# Reshaping a minibinder against a putative transcriptional regulator

The target was a putative alkaline phosphatase synthesis transcriptional regulatory protein, or possibly one domain of it. Its site combined a largely hydrophobic helix face, edged with basic residues, and a neighbouring loop.

Target sequence: MSELQKIVLAEDNSLLSSLLKFRLEKEGYKLLIADNGKKAIELIEEHKPELILTDIMMPFISGLEVISHVRYKLNMLTPIIVFSAAGQEEIVLKAFNLGATDFMSKPFSPNELVIRIKRLLR

The starting minibinder, 84 residues long: MKEAIKKAKEYLRKMLKSDDPDENEIRAKKVKELLKNVDSKEIQKLVDDVQWLVQSGKDEGIRDFARDFYRKRLNELIELLNKQ

The predicted pose of the binder on its target:
């Protein structure tokens, strides 16, 4: 048990991914970043992370498709937190129906995300 | 439009001078509302970046790391608004 818990982040906003990488790695997690859904699925399959963070809206493959792949193709129960913008309530409901664990409205405090991650990974 | 941009720049300049994260969160929200109808993807991206950086300023675990990004984004947004 010497390896850090791995988190895959699917997020195409490079500022946000840099901020989250710094903050979450400071908490002792290993953050694997994908800037699109296809790369996210590749990282999830290869690394089998303990937590998945995904933006709902991404180029090529959406966050909904990432959730669907994890739950129904890979049959993984890995916790999934979805990031959504204001006005995306219908898509957030779809994400929960596909098996998302929680959601956060953008913009959120990195500390708020840390608190949720610690709760899910206990 | 011209008055909204002028007001937005005033808020942004105050954000450069203040370290108060709660005041700056309020200012950032006002900037976003004032600029919501500006048809520029570059400006809208900077407005969003500022929202993220204000949230980071409320978190002591990341505030110092984010400071250079914060100041850079504020100055870039002011510069683009000067061209409007």

The binder met this site with its third and fourth helices and the loop between them. Every structure here was predicted and every binding outcome inferred from those predictions, with nothing measured. Each mutant was built on the best design so far, called the baseline, and compared with it. Swaps always refer to binder residues.

## Helix 4 and the loop before it

The first swap was Ala66→Leu in helix 4, where the alanine only grazed the target's Leu19. It was predicted to be strongly unfavorable for binding. The mutant could not be placed reliably on the target, so there were no new contacts to read. A light contact may not have meant that there was room to grow.

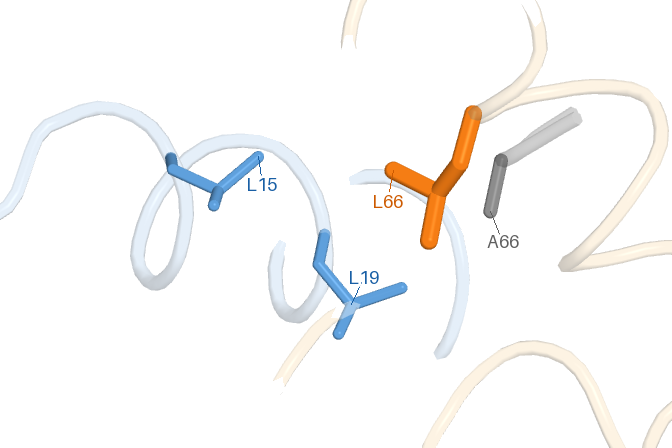
Ala66→Leu beside the target's Leu15 and Leu19, with the old side chain in gray, the new one in orange and target residues in blue. The close-ups each come from a single predicted structure, whose polar contacts are dashed; a bond that most other predictions lack is treated as absent in the text.

Ala66→Met put a more flexible side chain at the same spot by the target's Leu19: a much worse binder, as modelled. Its placement was also uncertain. Since branched and unbranched replacements both fared badly, size was the likelier problem.

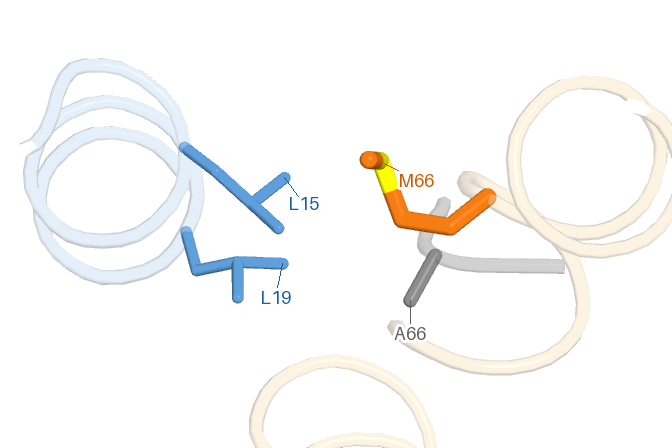
Ala66→Met beside the target's Leu15 and Leu19.

Ile62→Phe enlarged a loop residue that rested against the target's Leu19, Phe22 and Arg23. The prediction flagged a possible large loss of affinity. No dependable complex emerged, perhaps because the ring was too bulky for that space. The starting design remained the baseline.

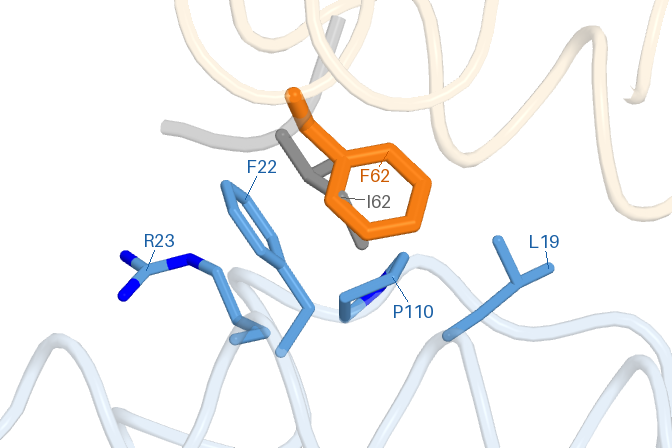
Ile62→Phe among the target's Leu19, Phe22, Arg23 and Pro110.

## Helix 3 and the adjoining loop

The next mutant paired Asp49→Leu with Gly61→Arg. Asp49, in helix 3, lay against the target's Leu15, while the backbone of Gly61 hydrogen-bonded to the target's Lys26. The predicted hold on the target was far looser. The binding geometry was unresolved, and this pair alone could not show which swap was responsible.

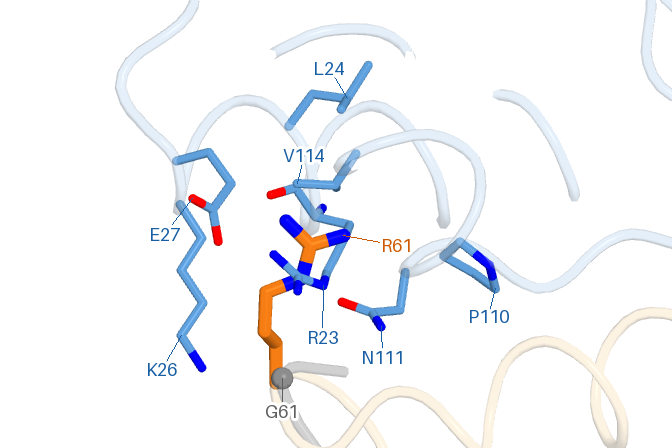
Gly61→Arg, overlaid on the earlier design's pose, near the target's Arg23, Lys26 and Glu27.

Asp49→Leu was then tried alone, again changing the contact with the target's Leu15. The computed verdict was that it greatly weakened binding. With no reliable complex here either, this swap was enough to do the damage, leaving the effect of Gly61→Arg unknown. Position 49 may have needed a polar group despite its hydrophobic neighbour.

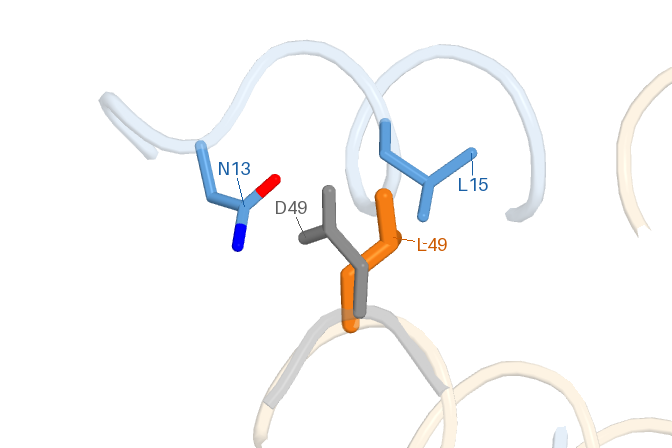
Asp49→Leu, overlaid on the earlier design's pose, beside the target's Asn13 and Leu15.

Trp52→Phe came with Ile62→Gln. The tryptophan covered the target's Leu16, Lys106, Pro107 and Phe108, and the isoleucine met the target's Leu19, Phe22 and Arg23. Relative to the baseline, the pair was predicted to be detrimental to binding.

Phe52 no longer reached the target's Phe108, while Gln62 touched the target's Phe22 and hydrogen-bonded to its Leu19 backbone. The binder's Asp49 gained a hydrogen bond to the target's Asn13, and the binder's Ser56 a contact with the target's Leu19. However, the binder's Asp59 lost its salt bridge to the target's Arg23 and its hydrogen bond to the target's Asn111 backbone. Those losses plausibly outweighed the gains.

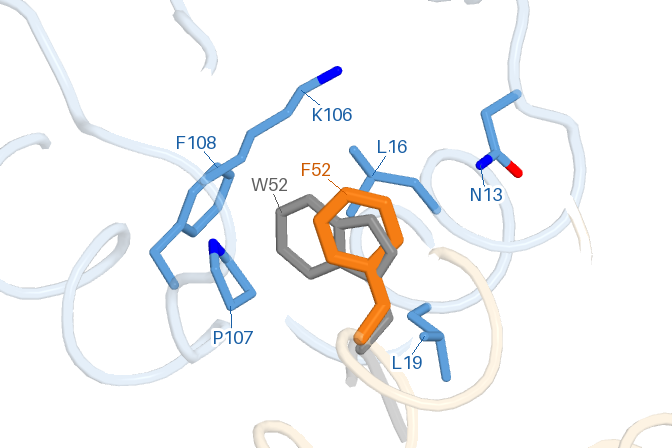
Trp52→Phe against the target's Leu16, Lys106, Pro107 and Phe108.

Gln51→Leu and Trp52→Ala changed neighbours that both touched the target's Pro107, with the tryptophan also spanning its Leu16, Lys106 and Phe108. The combination was computed to be highly unfavorable for binding, and gave no trustworthy arrangement. Alanine may have left too much surface uncovered, although the leucine could also have contributed.

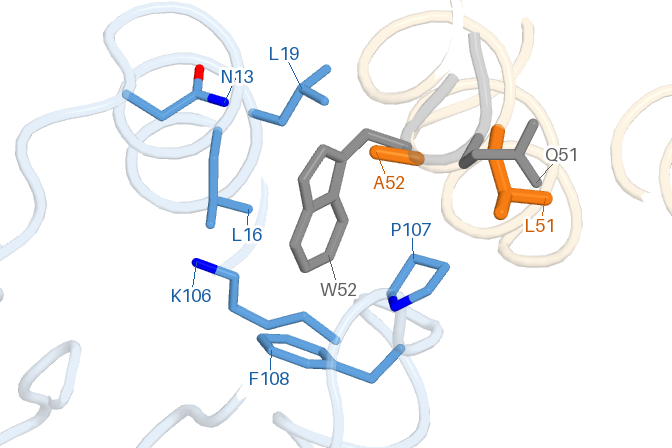
Gln51→Leu and Trp52→Ala, overlaid on the earlier design's pose, near the target's Leu16, Pro107 and Phe108.

Ile62→Val trimmed one carbon from the side chain facing the target's Leu19, Phe22 and Arg23: a better binder, by prediction. Valine kept the target's Phe22 and Arg23 but let go of its Leu19, and the binder's Asp59 gained contact with the target's Pro110. A smaller, still hydrophobic residue probably let the loop settle more comfortably. This mutant became the baseline.

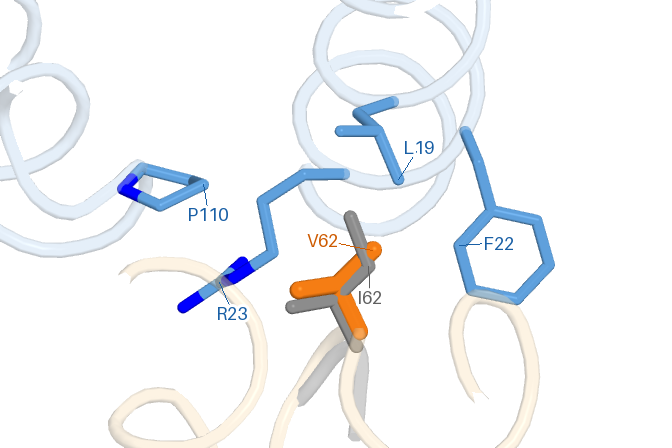
Ile62→Val among the target's Leu19, Phe22, Arg23 and Pro110.

Asp59→Ala removed a loop carboxylate. The aspartate had touched the target's Arg23, Pro110 and Asn111, forming a salt bridge with the arginine and a hydrogen bond to the asparagine's backbone. Modelling flagged a possible steep drop in affinity and found no convincing placement. An alanine side chain can make neither polar interaction, which suggested that they helped anchor the loop.

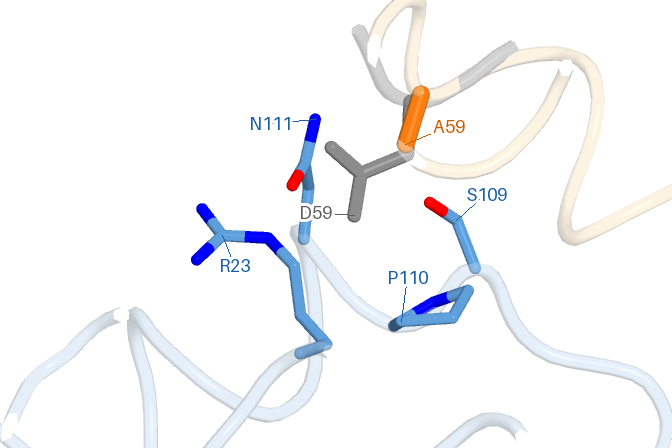
Asp59→Ala near the target's Arg23, Pro110 and Asn111.

## Around the target's Leu15 and Leu19

Ser56→Leu enlarged a helix 3 residue lying against the target's Leu19, while Val62→Ala shortened the one against its Phe22 and Arg23. The expected effect was a much looser hold on the target. The complex was too uncertain to inspect, so crowding at position 56, lost packing at position 62, or both remained possible.

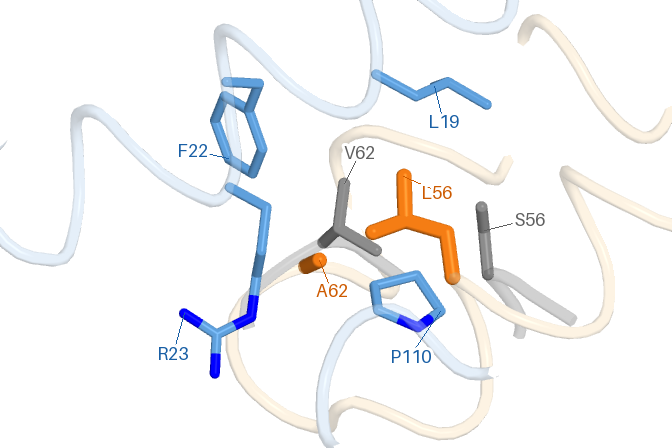
Ser56→Leu and Val62→Ala with the target's Leu19, Phe22, Arg23 and Pro110.

Leu53→Phe altered the helix 3 residue that bridged the target's Leu15 and Leu19. The computed guess was that it weakened binding severely. No clear binding mode appeared. Leucines often interlock well between helices, and a larger, flat ring may have spoiled that fit.

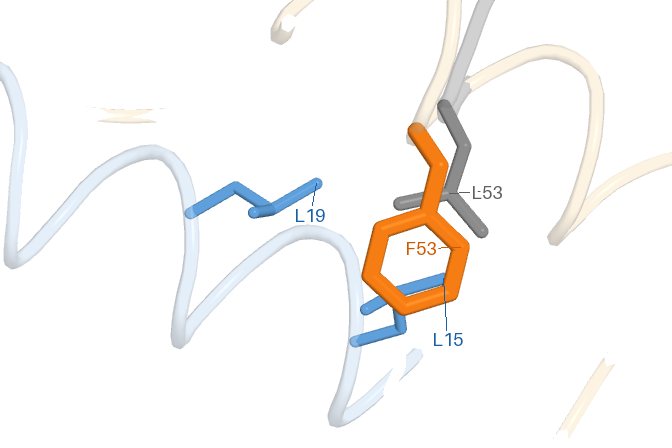
Leu53→Phe facing the target's Leu15 and Leu19.

Ser56→Ala took the hydroxyl off a side chain touching the target's Leu19. Compared with the baseline, it was predicted to be beneficial for binding. Alanine kept the same partner, so the contacts alone did not explain the gain. It favors helices more than serine does, and may also have avoided burying a polar group against leucine. Ala56 joined Val62 in the baseline.

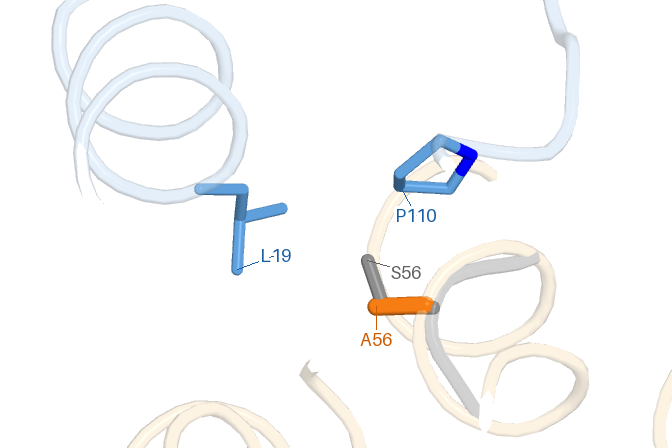
Ser56→Ala beside the target's Leu19 and Pro110.

Asp49→Val and Leu53→Val changed residues that shared the target's Leu15, with the leucine also reaching its Leu19. Together they were predicted to be very unfavorable for binding, and the binder's position was left in doubt. Valine's beta-branched side chain suits helices poorly, but lost polarity at 49 or shorter reach at 53 could equally have mattered.

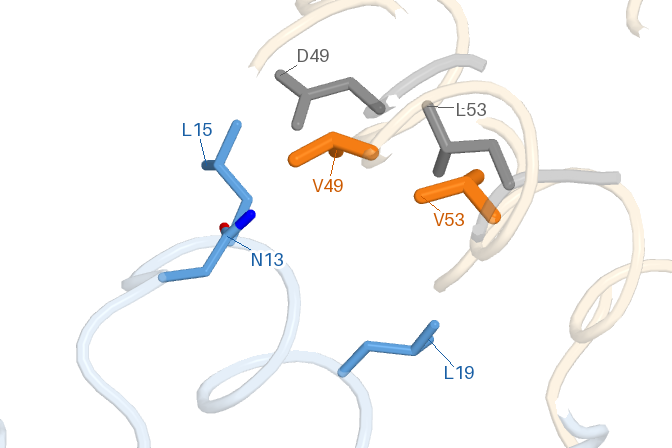
Asp49→Val and Leu53→Val near the target's Asn13, Leu15 and Leu19.

Asp59→Ala returned alongside Phe69→His. The aspartate had engaged the target's Arg23, Pro110 and Asn111, and the helix 4 phenylalanine leaned on the target's Leu15. The modelled result: a far worse binder.

His69 kept its contact, but Ala59 merely brushed the target's Asn111. The binder's Leu53 lost the target's Leu19, and the binder's Gln55 lost the target's Phe108 and a hydrogen bond to its Ser109 backbone. New contacts from the binder's Asp49 and Phe65 to the target's Asn13 and Ser18, respectively, did not compensate. Since Asp59→Ala had fared badly alone, little could be concluded about the histidine.

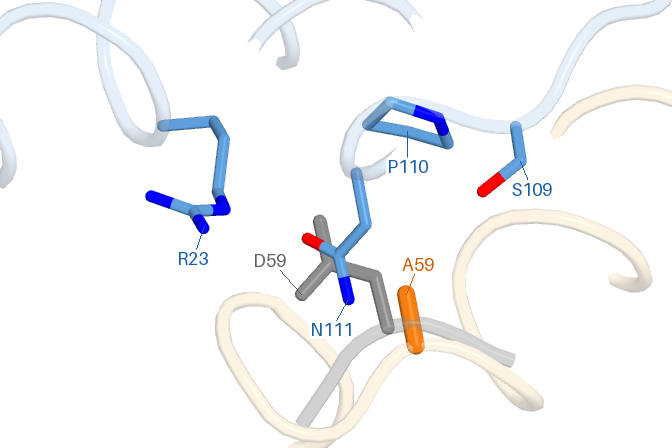
Asp59→Ala with the target's Arg23, Ser109, Pro110 and Asn111.

Ala56→Lys placed a long, charged side chain where a methyl group had met the target's Leu19. It was flagged for a possible major loss of predicted affinity, and no credible complex was found. Both bulk and charge were probably hard to accommodate on this hydrophobic patch.

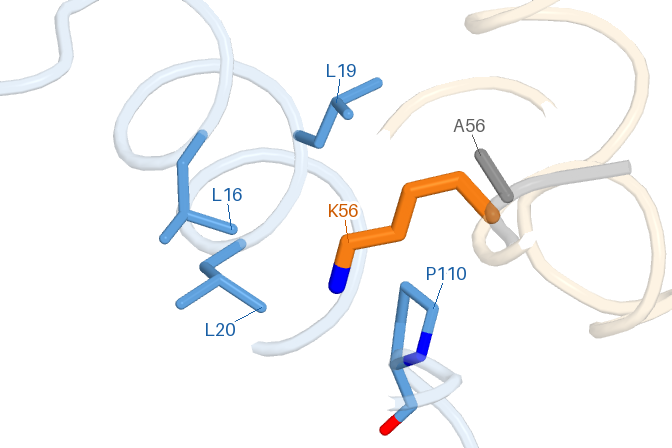
Ala56→Lys, overlaid on the earlier design's pose, among the target's Leu16, Leu19, Leu20 and Pro110.

Ala56→Phe was combined with Val62→Asn. In the baseline, the alanine touched the target's Leu19, and the valine its Phe22, Arg23 and Pro110. The computed grip on the target became far looser.

Phe56 reached the target's Leu19, Phe22 and Pro110, but Asn62 only skimmed the target's Phe22, Arg23 and Lys26. The binder's Gln55 lost its links to the target's Phe108 and Ser109. The binder's Asp59 gained a hydrogen bond to the target's Asn111 but no longer nestled against its Arg23. The ring may have propped the surfaces apart, though its effect could not be separated from the asparagine's.

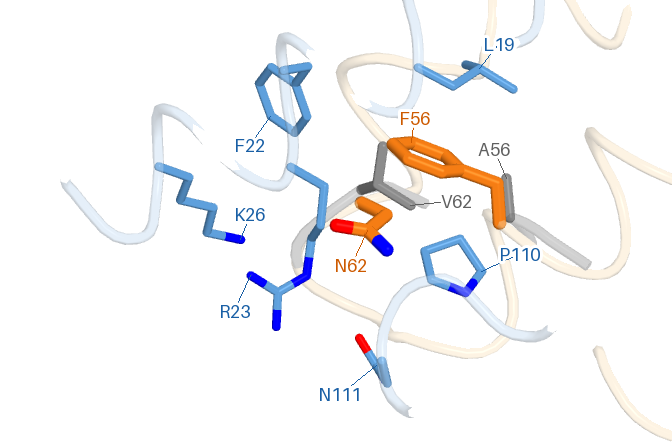
Ala56→Phe and Val62→Asn near the target's Leu19, Phe22, Arg23 and Pro110.

## The target's loop and basic edge

Trp52→Gln and Gln55→Met both faced the target's loop. The tryptophan lay across the target's Leu16, Lys106, Pro107 and Phe108. Gln55 touched the target's Pro107 and Phe108 and hydrogen-bonded to its Ser109 backbone. The prediction was that the pair strengthened binding.

Gln52 kept the target's Leu16 and Pro107 and hydrogen-bonded to its Phe108 backbone, while Met55 lay along the target's Pro107, Phe108 and Ser109. The binder's Asp49 gained a hydrogen bond to the target's Asn13, and the binder's Ala56 reached the target's Pro110. The two swapped positions seemed to trade roles, with 52 taking over backbone bonding and 55 supplying nonpolar packing. Neither swap was tested alone, and both entered the baseline.

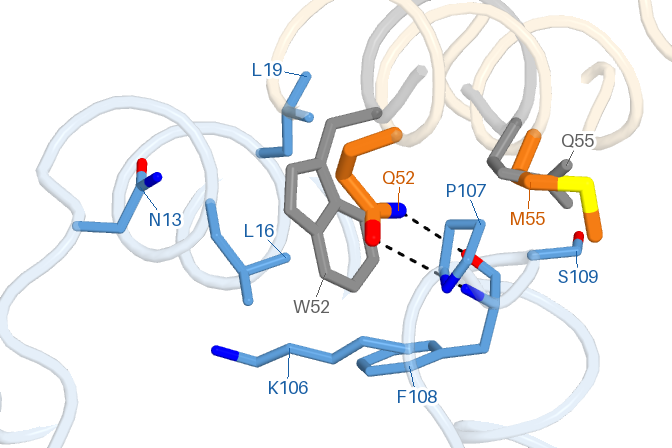
Trp52→Gln and Gln55→Met along the target's Leu16, Pro107, Phe108 and Ser109.

Gly61→Gln came with Phe65→Arg. The glycine's backbone had hydrogen-bonded to the target's Lys26, and the helix 4 phenylalanine had covered the target's Leu19 and Phe22. Against the baseline, this mutant was expected to be detrimental to binding.

Gln61 touched the target's Arg23 in place of the earlier hydrogen bond, and Arg65 kept the phenylalanine's partners. However, the binder's Leu53 and Ala56 both lost the target's Leu19, and the binder's Val62 lost the target's Phe22. Either a less flexible loop or a charge on the hydrophobic face could have disturbed that packing. Neither swap was kept.

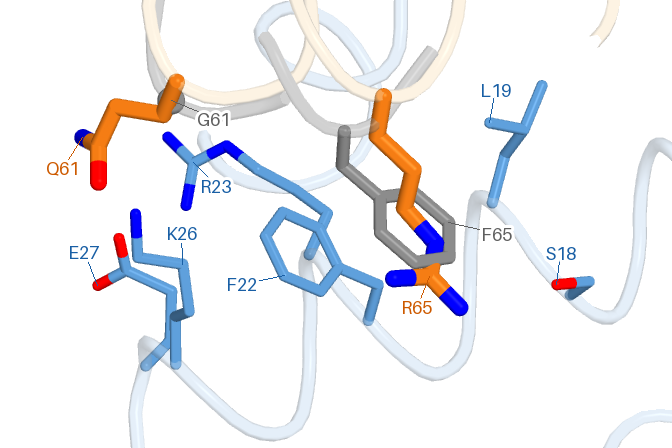
Gly61→Gln and Phe65→Arg near the target's Leu19, Phe22, Arg23 and Lys26.

## The whole interface

The best design carried Trp52→Gln, Gln55→Met, Ser56→Ala and Ile62→Val. It was predicted to bind far better than the starting design, and its interface was modelled with confidence.

Final sequence: MKEAIKKAKEYLRKMLKSDDPDENEIRAKKVKELLKNVDSKEIQKLVDDVQQLVMAGKDEGVRDFARDFYRKRLNELIELLNKQ

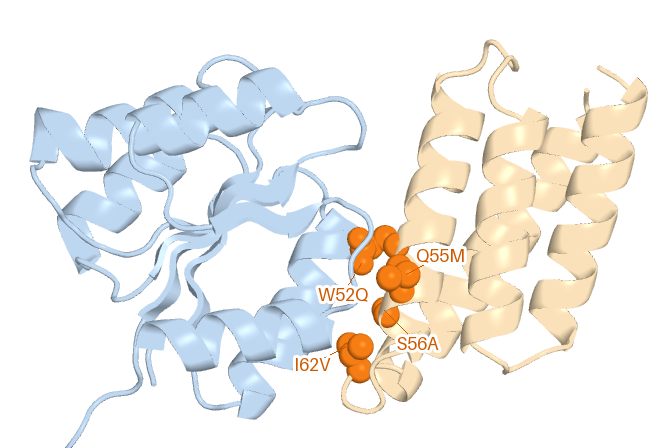
The final complex, with the target in pale blue, the binder in pale orange and the side chains that differ from the start as orange spheres.

The predictions favored closely fitted hydrophobic side chains over the target's Leu15, Leu19, Phe22 and Pro110. On the binder, that meant leucine at 53, alanine at 56 and valine at 62, with alanine nearby at 66. The binder's Phe65 and Phe69 completed this surface, although neither was varied alone.

Around that centre, the predictions favored well-placed polar groups. The clearest cases were the binder's Asp59, paired with the target's Arg23 and Asn111 backbone, and the binder's Asp49, beside the target's Asn13. The binder's Gly61 retained its backbone bond to the target's Lys26. Along the target's loop from Pro107 to Ser109, the preferred binder combination was a hydrogen-bonding Gln52 with a flexible, nonpolar Met55, next to the unchanged Gln51.

The changes to avoid, by these predictions, were added bulk at binder positions 53, 56, 62 and 66, a positive charge against the hydrophobic face, and nonpolar replacements for either aspartate.